The target is molybdopterin converting factor subunit 1, from Archaea.

Target sequence: MIRVRMIYFAQAREAAGTKGEEFSLEKQSTVKTALSKAFEAHPKLRPLEKSIKVALNEEITQDDAKLQEGDRVALLPPVVGG

Starting antibody Fv, numbered sequentially along each chain: VH: EVKLDETGGGLVQPGRPMKLSCVASGFTFENYDMNWVRQSPEKGLEWVAQIFDKEDGYETYYSDSVKGRFTISRDDSKSSVYLQMNNLRAEDMGIYYCTSYKPESSYWGQGTLVTVSA VL: DVVMTQTPLSLPVSLGDQASISCRSSQSLVDSEGENYLHWYLQKPGQSPKLLIYKASNRASGVPDRFSGSGSGTDFTLKISRVEAEDLGVYFCSQSFTFPATFGGGTKLEIK

Predicted complex (target, then binder):
């Protein structure tokens, strides 16, 4: 099991009802695994699915990126440019 | 009245560094994410970097074109955001704005010109 | 990144005319609740961009009602019902639907 820190910004924070949380995930889990768990725990995130970018340790990443113990996974909602 | 005031621009040779500053007033600076956006004739308006507020851990994000060369930072006690630009290239030339956004508002400074010339 | 394409690049008008500016995005900007994360800015000569329209159709504070925005998904339009001298400048669309924010190339509104 690995522990990862989820971070919810802006409207993802509102949808999740929290600034962040820790997930325990199986070894070899990916960003996709963490996202699936977040959507399961917080169904109100689903409307944002197509607009959210995911960052791993402050770097925008893809769903297939592998996770390690202590990783930070941030959900970046739409940036309001106006 | 919200004010954002960029300074630090000027003429710089390729490969050299430059640091931009932006001082904010008229809002509770520590509660706002801050950005740098640049404007050039060739590429128009481009987002450059963002730094989140203290509540969001001051996380930083960069466009691919500047990643590894530029560093955004802030000092909430001075209501200031900075952009350290290393190894400047001709394509970095432009007017640099510090910006901040709320759902129905957009705040932009007047900009500071960065000229990169051999 | 989302590509924003504006047409026309230059729009010469007479004062009092209607003007129409188009912005097209390379992907949909509408969320599952129907909100469009498309915004319009006006940059007057020598100034920084100023927010004009947010979320496709909402006028920012202080923006006259002769400005209106419409469209959804990938196709958006800004209309000025009666152009005044103070409306001259470059209009930009931008998207904040997905990271990173991107901007259109601009449309210059000028007197013919």
């Amino acid at each position: 099991m690995i522990r990862v820190r989820m971070i919810y910004f802006a409207q993802a924070r509102e949808a999740a009802g929290t600034k962040g949380e820790e997930f325990s995930l199986e070894k070899q889990s990916t960003v996709k695994t963490a996202l699936s768990k977040a959507f399961e725990a917080h169904p109100k995130l689903r409307p944002l699915e197509k607009s959210i970018k995911v960052a791993l340790n402050e770097e925008i990443t893809q769903d297939d990126a592998k996770l390690q113990e202590g990783d930070r996974v941030a959900l970046l909602p739409p940036v309001v440019g106006g | 009245e919200v004010k954002l005031d960029e300074t630090g621009g000027g003429l710089v040779q390729p490969g050299r560094p430059m640091k931009l500053s932006c001082v904010a007033s008229g809002f509770t600076f520590e509660n706002y994410d801050m950005n740098w956006v640049r404007q050039s004739p060739e590429k128009g308006l481009e987002w450059v970097a963002q730094i989140f507020d203290k509540e969001d851990g001051y996380e930083t994000y960069y466009s691919d074109s500047v990643k590894g060369r530029f560093t955004i930072s802030r000092d909430d006690s001075k209501s200031s955001v900075y952009l350290q630009m290393n190894n400047l290239r001709a394509e970095d030339m432009g007017i640099y704005y510090c910006t901040s956004y709320k759902p129905e508002s957009s705040y932009w400074g007047q900009g500071t010109l960065v000229t990169v010339s051999a | 990144d989302v590509v924003m394409t504006q047409t026309p690049l230059s729009l010469p008008v007479s004062l009092g005319d209607q003007a129409s500016i188009s912005c097209r995005s390379s992907q949909s900007l509408v969320d599952s609740e129907g909100e469009n994360y498309l915004h319009w800015y006006l940059q007057k000569p020598g100034q920084s961009p100023k927010l004009l329209i947010y979320k496709a159709s909402n006028r920012a504070s202080g923006v006259p009602d002769r400005f209106s925005g419409s469209g959804s998904g990938t196709d958006f339009t800004l209309k000025i019902s009666r152009v005044e001298a103070e409306d001259l400048g470059v209009y930009f669309c931008s998207q904040s639907f997905t990271f990173p924010a991107t901007f259109g190339g601009g449309t210059k509104l000028e007197i013919k």

All structures and binding effects here are computed estimates, which only experiments could confirm.

What does H:E55R + H:P103I + H:S105L do? (H: and L: mark the antibody's heavy and light chains; unprefixed residues are the target's.) H:Glu55, in CDR-H2, forms a salt bridge with Arg13 and a backbone hydrogen bond to Lys19. In CDR-H3, H:Pro103 grazes Val80 and Gly82, and H:Ser105 grazes Gly82.

Prediction: The variant is expected to reduce affinity, and no reliable binding pose emerges. Placing arginine beside two positive residues may cause repulsion, though any of the mutations could contribute.

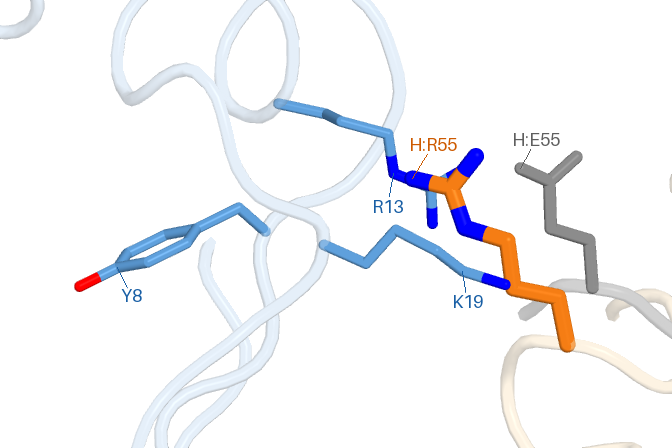
H:E55R overlaid on the earlier pose near Tyr8, Arg13 and Lys19, with the old side chain gray, the new one orange and target residues blue. In every panel, a dashed line is a polar contact in that particular model; some don't hold up in repeat predictions, and the text doesn't count them.

How does H:S105T + L:E33V + L:F97I fare? H:Ser105 and L:Glu33 only brush Gly82 and Pro47, respectively, while L:Phe97 in CDR-L3 rests against Lys50 and Ser51.

Prediction: The predicted effect is negative, again without a dependable pose. Isoleucine may cover that helical surface less well than a flat ring, but it is not tested alone.

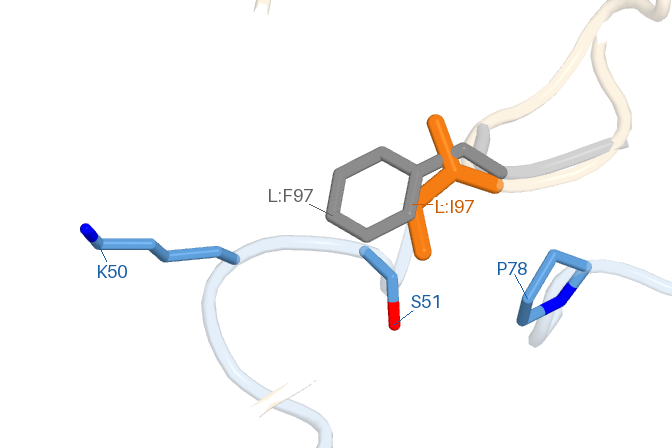
L:F97I with Lys50, Ser51 and Pro78.

What about H:D53E + L:F97W? H:Asp53, in CDR-H2, has no lasting target contact, and L:Phe97 lies on Lys50 and Ser51.

Prediction: This pair is expected to enhance affinity and becomes the working design. H:Glu53 forms a salt bridge with Arg13 as H:Glu55 loses its own, and L:Trp97 keeps both of phenylalanine's contacts. The longer acid, the broader ring or both may be responsible.

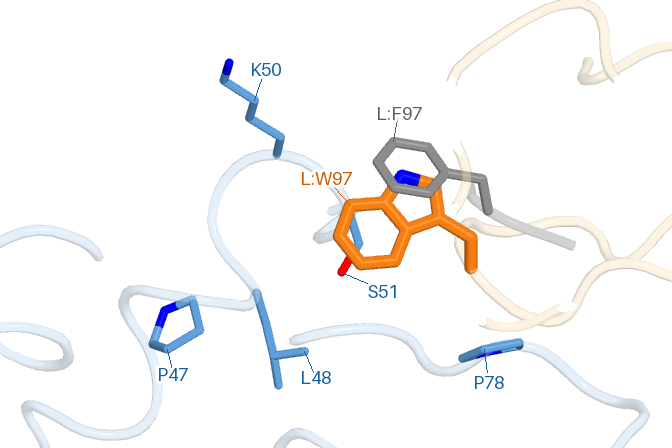
L:F97W with Pro47, Leu48, Lys50, Ser51 and Pro78.

What follows from H:Y58V? H:Tyr58 sits in CDR-H2, in marginal contact with the target's Glu58.

Prediction: The predicted effect is strongly positive, and the mutation joins the working design. Valine's equally faint contact does not explain this. Elsewhere, H:Asp33 replaces H:Asp56 in packing on Phe9 and pairing with Arg13, H:Asn35 gains a hydrogen bond to the Val79 backbone, and L:Tyr41 loses its bond to Gly81. Removing the bulky ring may let the loops settle differently.

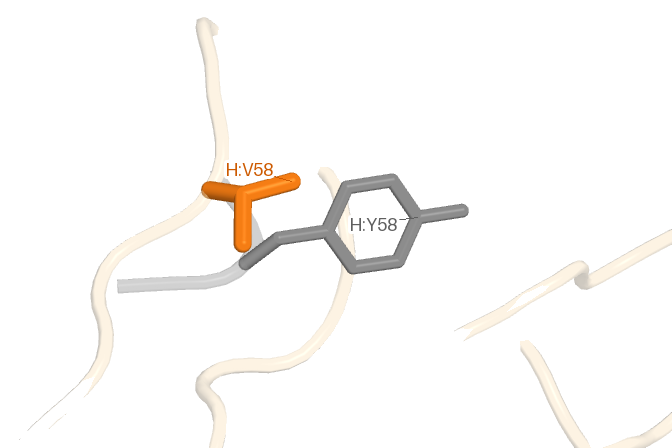
H:Y58V, with no target residue close enough to be drawn.

How does the interface respond to L:F99L? L:Phe99, in CDR-L3, packs against Lys53, Ile60 and Leu76, and its backbone hydrogen-bonds to Lys53.

Prediction: The mutation is expected to reduce affinity sharply. Leucine keeps Lys53 and Leu76 but exchanges Ile60 for Pro78, and H:Asp33 loses Phe9 and Arg13. Spanning this patch seems to take an aromatic ring, beyond hydrophobicity alone.

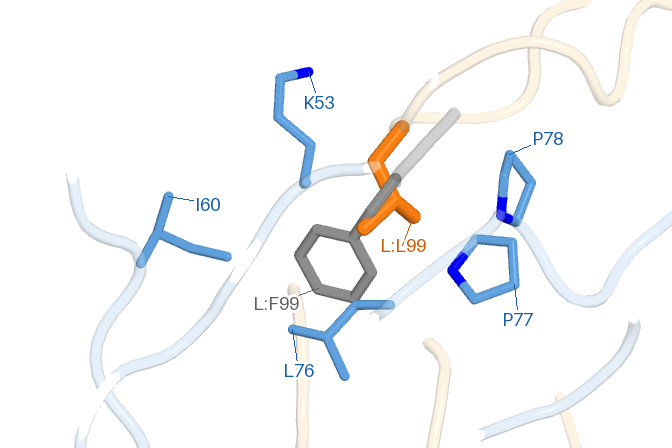
L:F99L with Lys53, Ile60, Leu76, Pro77 and Pro78.

What happens with H:Y101N? H:Tyr101, in CDR-H3, packs on Ala10 and Val79 and hydrogen-bonds to Glu14.

Prediction: The predicted effect is negative. Asparagine turns to the target's C-terminal tail, touching Val80 and bonding to the backbone of Val79 and Gly81, while H:Asn35 loses Val79. The new bonds apparently cannot replace tyrosine's bridge between the tail and Glu14.

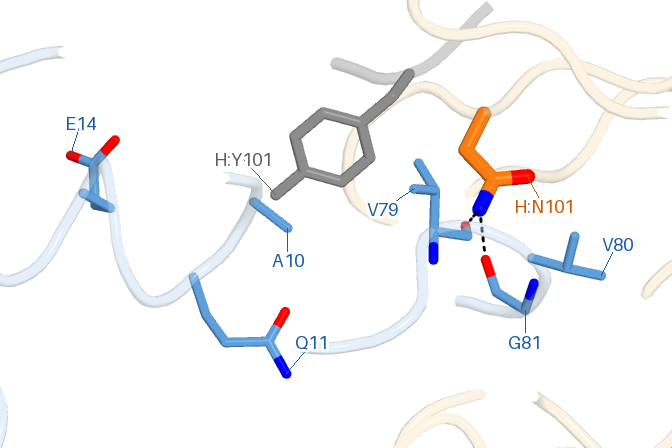
H:Y101N with Ala10, Gln11, Glu14, Val79, Val80 and Gly81.

Where does H:P103H + L:W97N + L:P100V lead? H:Pro103 now rests on Glu14. L:Trp97 covers Leu48, Lys50 and Ser51, with a backbone hydrogen bond to Ser51, and L:Pro100 skims Pro78.

Prediction: A large reduction in affinity is expected, and the model finds no trustworthy pose. Losing the broad indole surface is a plausible cause, but so is replacing two prolines that may hold their loops in shape.

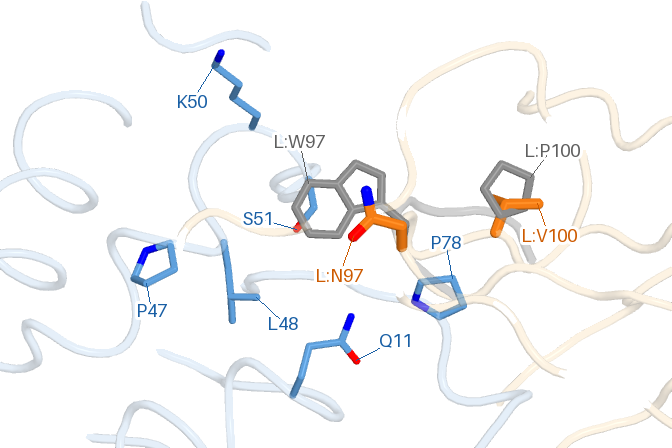
L:W97N + L:P100V overlaid on the earlier pose, with Gln11, Pro47, Leu48, Lys50, Ser51 and Pro78.

What comes of H:F52Y + L:S94P + L:F99Y? H:Phe52, in CDR-H2, contacts Ile7, Phe9 and Arg13. L:Ser94 has no stable target partner, and L:Phe99 lies against Lys53, Ile60 and Leu76.

Prediction: The predicted effect is positive, so all three enter the working design. H:Tyr52 keeps Ile7 and Phe9 and trades Arg13 for Lys19, hydrogen-bonding to its backbone. L:Tyr99 preserves the old contacts, and L:Pro94 makes no steady ones. L:Tyr41 regains Gly81, and L:Phe103 meets Val80. The added hydroxyl on H:Tyr52 may help, though this variant cannot apportion credit.

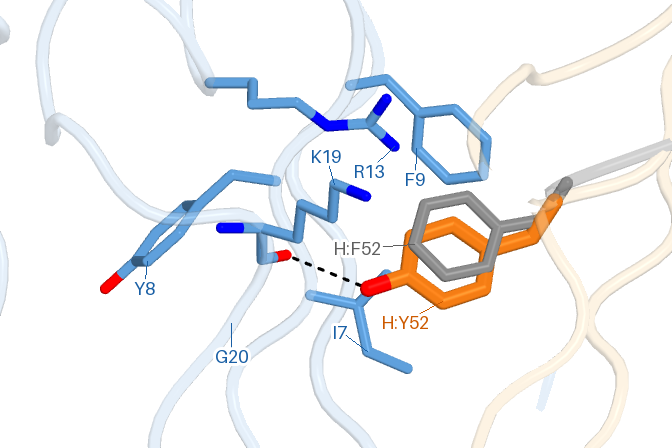
H:F52Y with Ile7, Tyr8, Phe9, Arg13, Lys19 and Gly20.

What would H:E53Y + H:Y101G do? H:Glu53 now packs on Lys19 and forms a salt bridge with it, while H:Tyr101 contacts Ala10, Glu14 and Val79.

Prediction: Together they are expected to reduce affinity greatly, leaving no credible pose. Tyrosine lacks the charge to pair with lysine, and glycine has no side chain to pack, so either loss could matter.

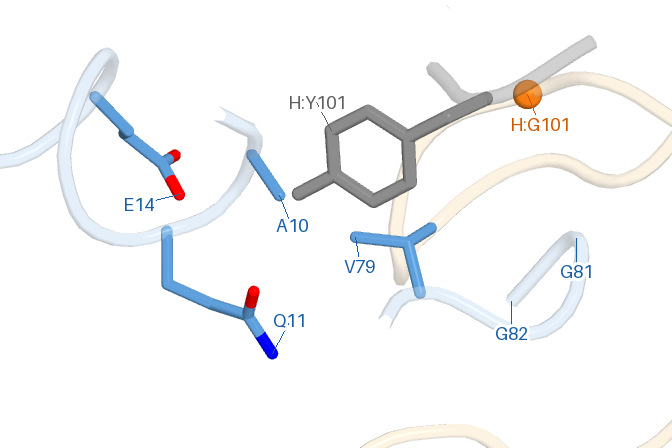
H:Y101G with Ala10, Gln11, Glu14, Val79, Gly81 and Gly82.

How does L:Y99R play out? L:Tyr99 lies across Lys53, Ile60 and Leu76, its backbone bonded to Lys53.

Prediction: The predicted effect is strongly negative, and the complex cannot be placed with confidence. A flexible, positive side chain probably suits neither the two hydrophobic residues nor the neighboring lysine.

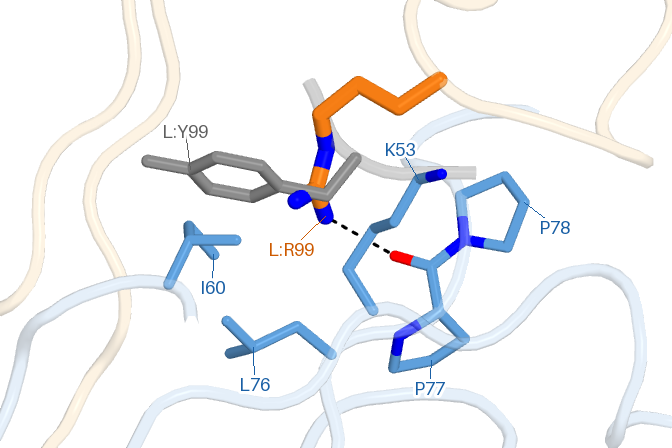
L:Y99R with Lys53, Ile60, Leu76, Pro77 and Pro78.

And H:Y101L? The ring of H:Tyr101 sits on Ala10 and Val79, with its hydrogen bond reaching Glu14.

Prediction: Leucine is expected to reduce affinity substantially. It packs on Val79 and Val80 but gives up Ala10 and Glu14, and H:Asn35 loses its hydrogen bond. Since both a polar and a nonpolar replacement fall short, the site likely needs tyrosine's combination of ring, reach and hydroxyl.

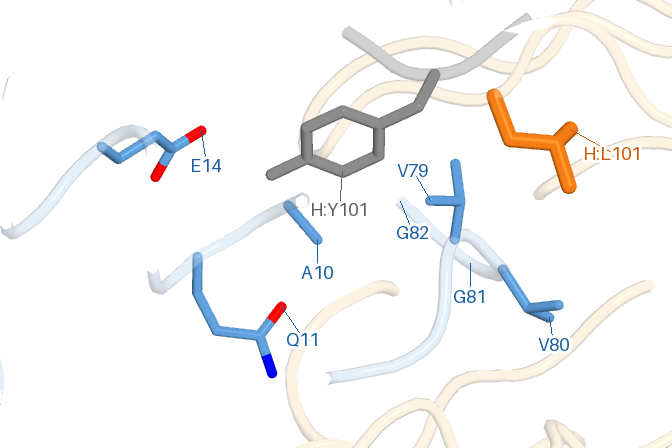
H:Y101L with Ala10, Gln11, Glu14 and tail residues Val79 to Gly82.

What changes with H:E104S? H:Glu104, in CDR-H3, makes only glancing contact with Gly82.

Prediction: Here the predicted effect is negative. Serine's contact is just as slight, but the hydrogen bonds from H:Tyr101 to Glu14 and H:Asn35 to Val79 disappear. The glutamate may act indirectly, by supporting the loop's position.

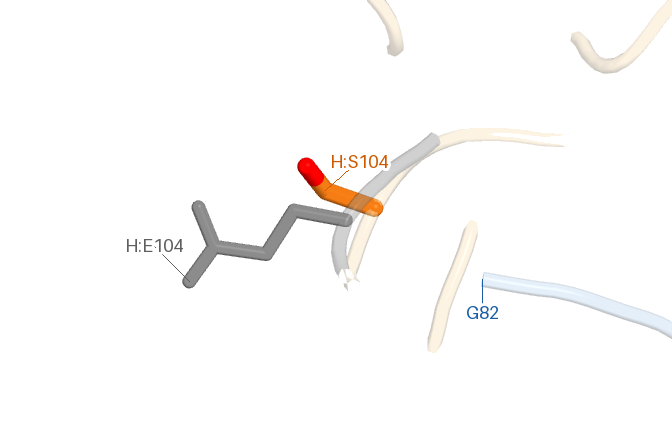
H:E104S with Gly82.

How about H:P103S + H:E104K? H:Pro103 leans on Glu14, and H:Glu104 is just within reach of Gly82.

Prediction: The pair is expected to reduce affinity. Neither new residue holds a target contact, and the bonds from H:Tyr101 to Glu14 and L:Tyr41 to Gly81 are lost. Added flexibility or the charge reversal could be shifting CDR-H3.

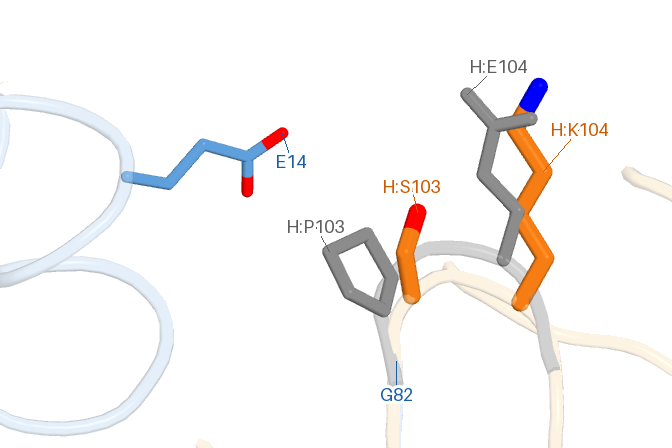
H:P103S + H:E104K with Glu14 and Gly82.

What is the effect of H:N35M? H:Asn35, in CDR-H1, packs on Val79 and Val80 and hydrogen-bonds to the Val79 backbone.

Prediction: Its predicted effect is negative. Methionine touches both valines but cannot supply that bond, and H:Glu53 loses its salt bridge with Lys19. Even a hydrophobic stretch has polar backbone groups, which probably favor an amide partner here.

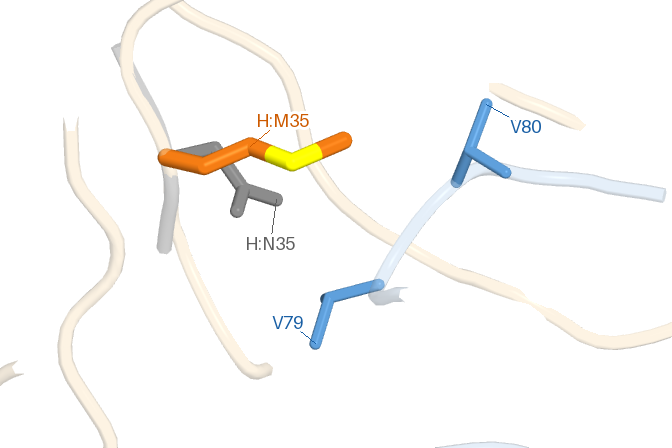
H:N35M with Val79 and Val80.

What results from H:P103V + H:S105A + L:W97F? H:Pro103 contacts Glu14, H:Ser105 brushes Gly81 and Gly82, and L:Trp97 spans Leu48, Lys50 and Ser51.

Prediction: The variant is expected to reduce affinity markedly. H:Val103 keeps Glu14, but H:Ala105 drifts off the target and L:Phe97 misses Leu48. H:Tyr101 also loses Ala10 and Glu14, and H:Asn35 its hydrogen bond. The smaller ring and a disturbed CDR-H3 may both contribute.

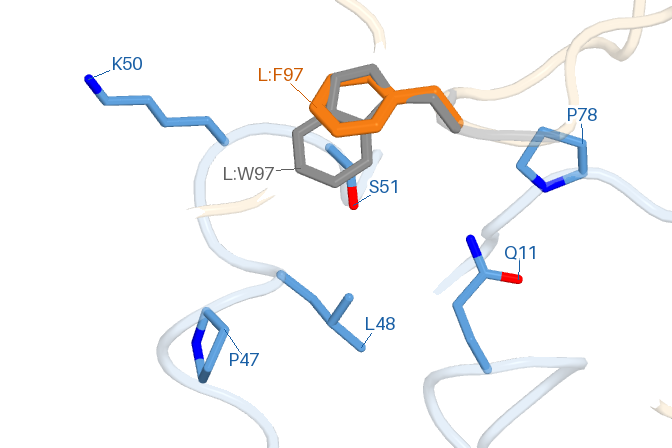
L:W97F with Gln11, Pro47, Leu48, Lys50, Ser51 and Pro78.

Where does L:S32M + L:T98Y leave binding? L:Ser32, in CDR-L1, sits against Pro47. L:Thr98, in CDR-L3, packs on Ser51 and hydrogen-bonds to its backbone.

Prediction: The predicted effect is large and negative. L:Met32 has no persistent contact, L:Tyr98 merely grazes Pro78, and several heavy-chain contacts with Val79 vanish. One or both positions may need a small polar residue to sit close to the helix.

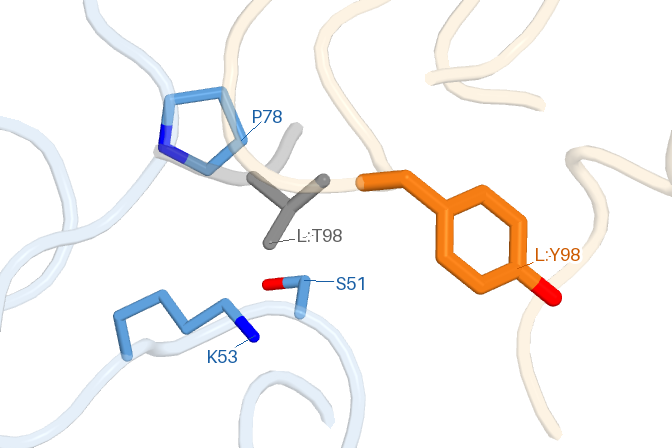
L:T98Y with Ser51, Lys53 and Pro78.

What does H:Y52F do? H:Tyr52 packs on Ile7, Phe9 and Lys19 and hydrogen-bonds to the Lys19 backbone.

Prediction: This reversion is expected to reduce affinity. Phenylalanine retains only Phe9, and H:Asn35 loses its bond to Val79. Because only the hydroxyl is removed, the result supports its role in anchoring the ring.

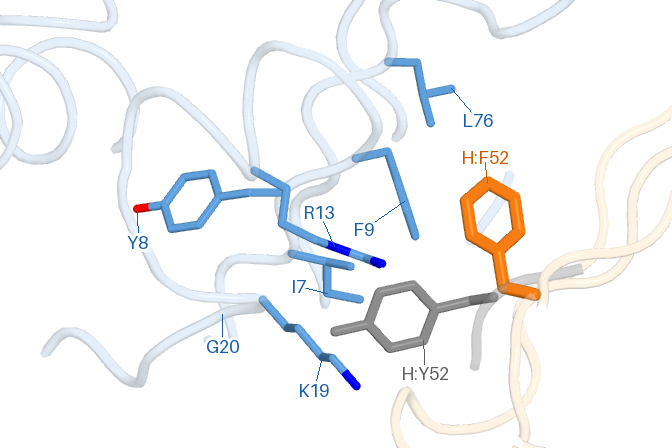
H:Y52F with Ile7, Tyr8, Phe9, Arg13, Lys19, Gly20 and Leu76.

The best design overall carries H:F52Y + H:D53E + H:Y58V + L:S94P + L:F97W + L:F99Y. Its modelled interface is confident, and its predicted affinity is far better than that of the start.

Final sequence: VH: EVKLDETGGGLVQPGRPMKLSCVASGFTFENYDMNWVRQSPEKGLEWVAQIYEKEDGVETYYSDSVKGRFTISRDDSKSSVYLQMNNLRAEDMGIYYCTSYKPESSYWGQGTLVTVSA VL: DVVMTQTPLSLPVSLGDQASISCRSSQSLVDSEGENYLHWYLQKPGQSPKLLIYKASNRASGVPDRFSGSGSGTDFTLKISRVEAEDLGVYFCPQSWTYPATFGGGTKLEIK

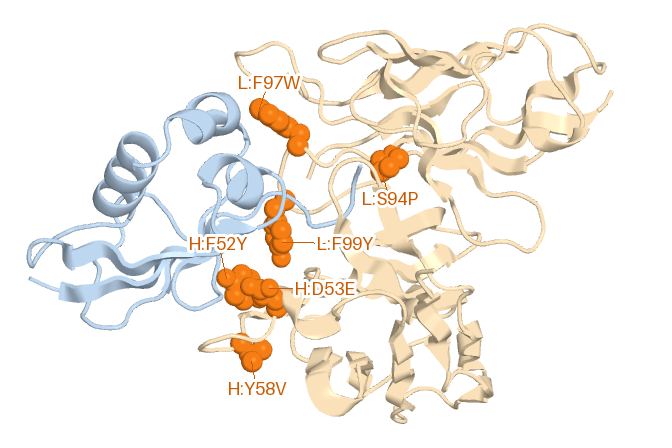
The final complex, target pale blue and binder pale orange, with side chains that differ from the start as orange spheres.

What, then, does this target want from a binder? The predictions favor aromatic residues at four sites: H:Tyr52 against Ile7, Phe9 and Lys19; H:Tyr101 between Ala10, Glu14 and Val79; L:Trp97 on Leu48, Lys50 and Ser51; and a ring at L:99 across Lys53, Ile60 and Leu76. The case for L:Trp97 rests on combined mutations.

Around these, the favored design pairs H:Asp33, H:Glu53 and H:Glu59 with Arg13, Lys19 and Arg72, respectively. It offers the target's backbone hydrogen bonds from H:Asn35 at Val79, L:Tyr41 at Gly81 and L:Thr98 at Ser51. Valine is preferred to tyrosine at H:58, and glutamate to serine at H:104, although both scarcely touch the target.

The predictions argue against replacing the key rings with smaller or charged side chains, removing the polar groups of H:Asn35 and H:Tyr52, and, more tentatively, reshaping CDR-H3 or facing the target's arginines and lysines with more positive charge.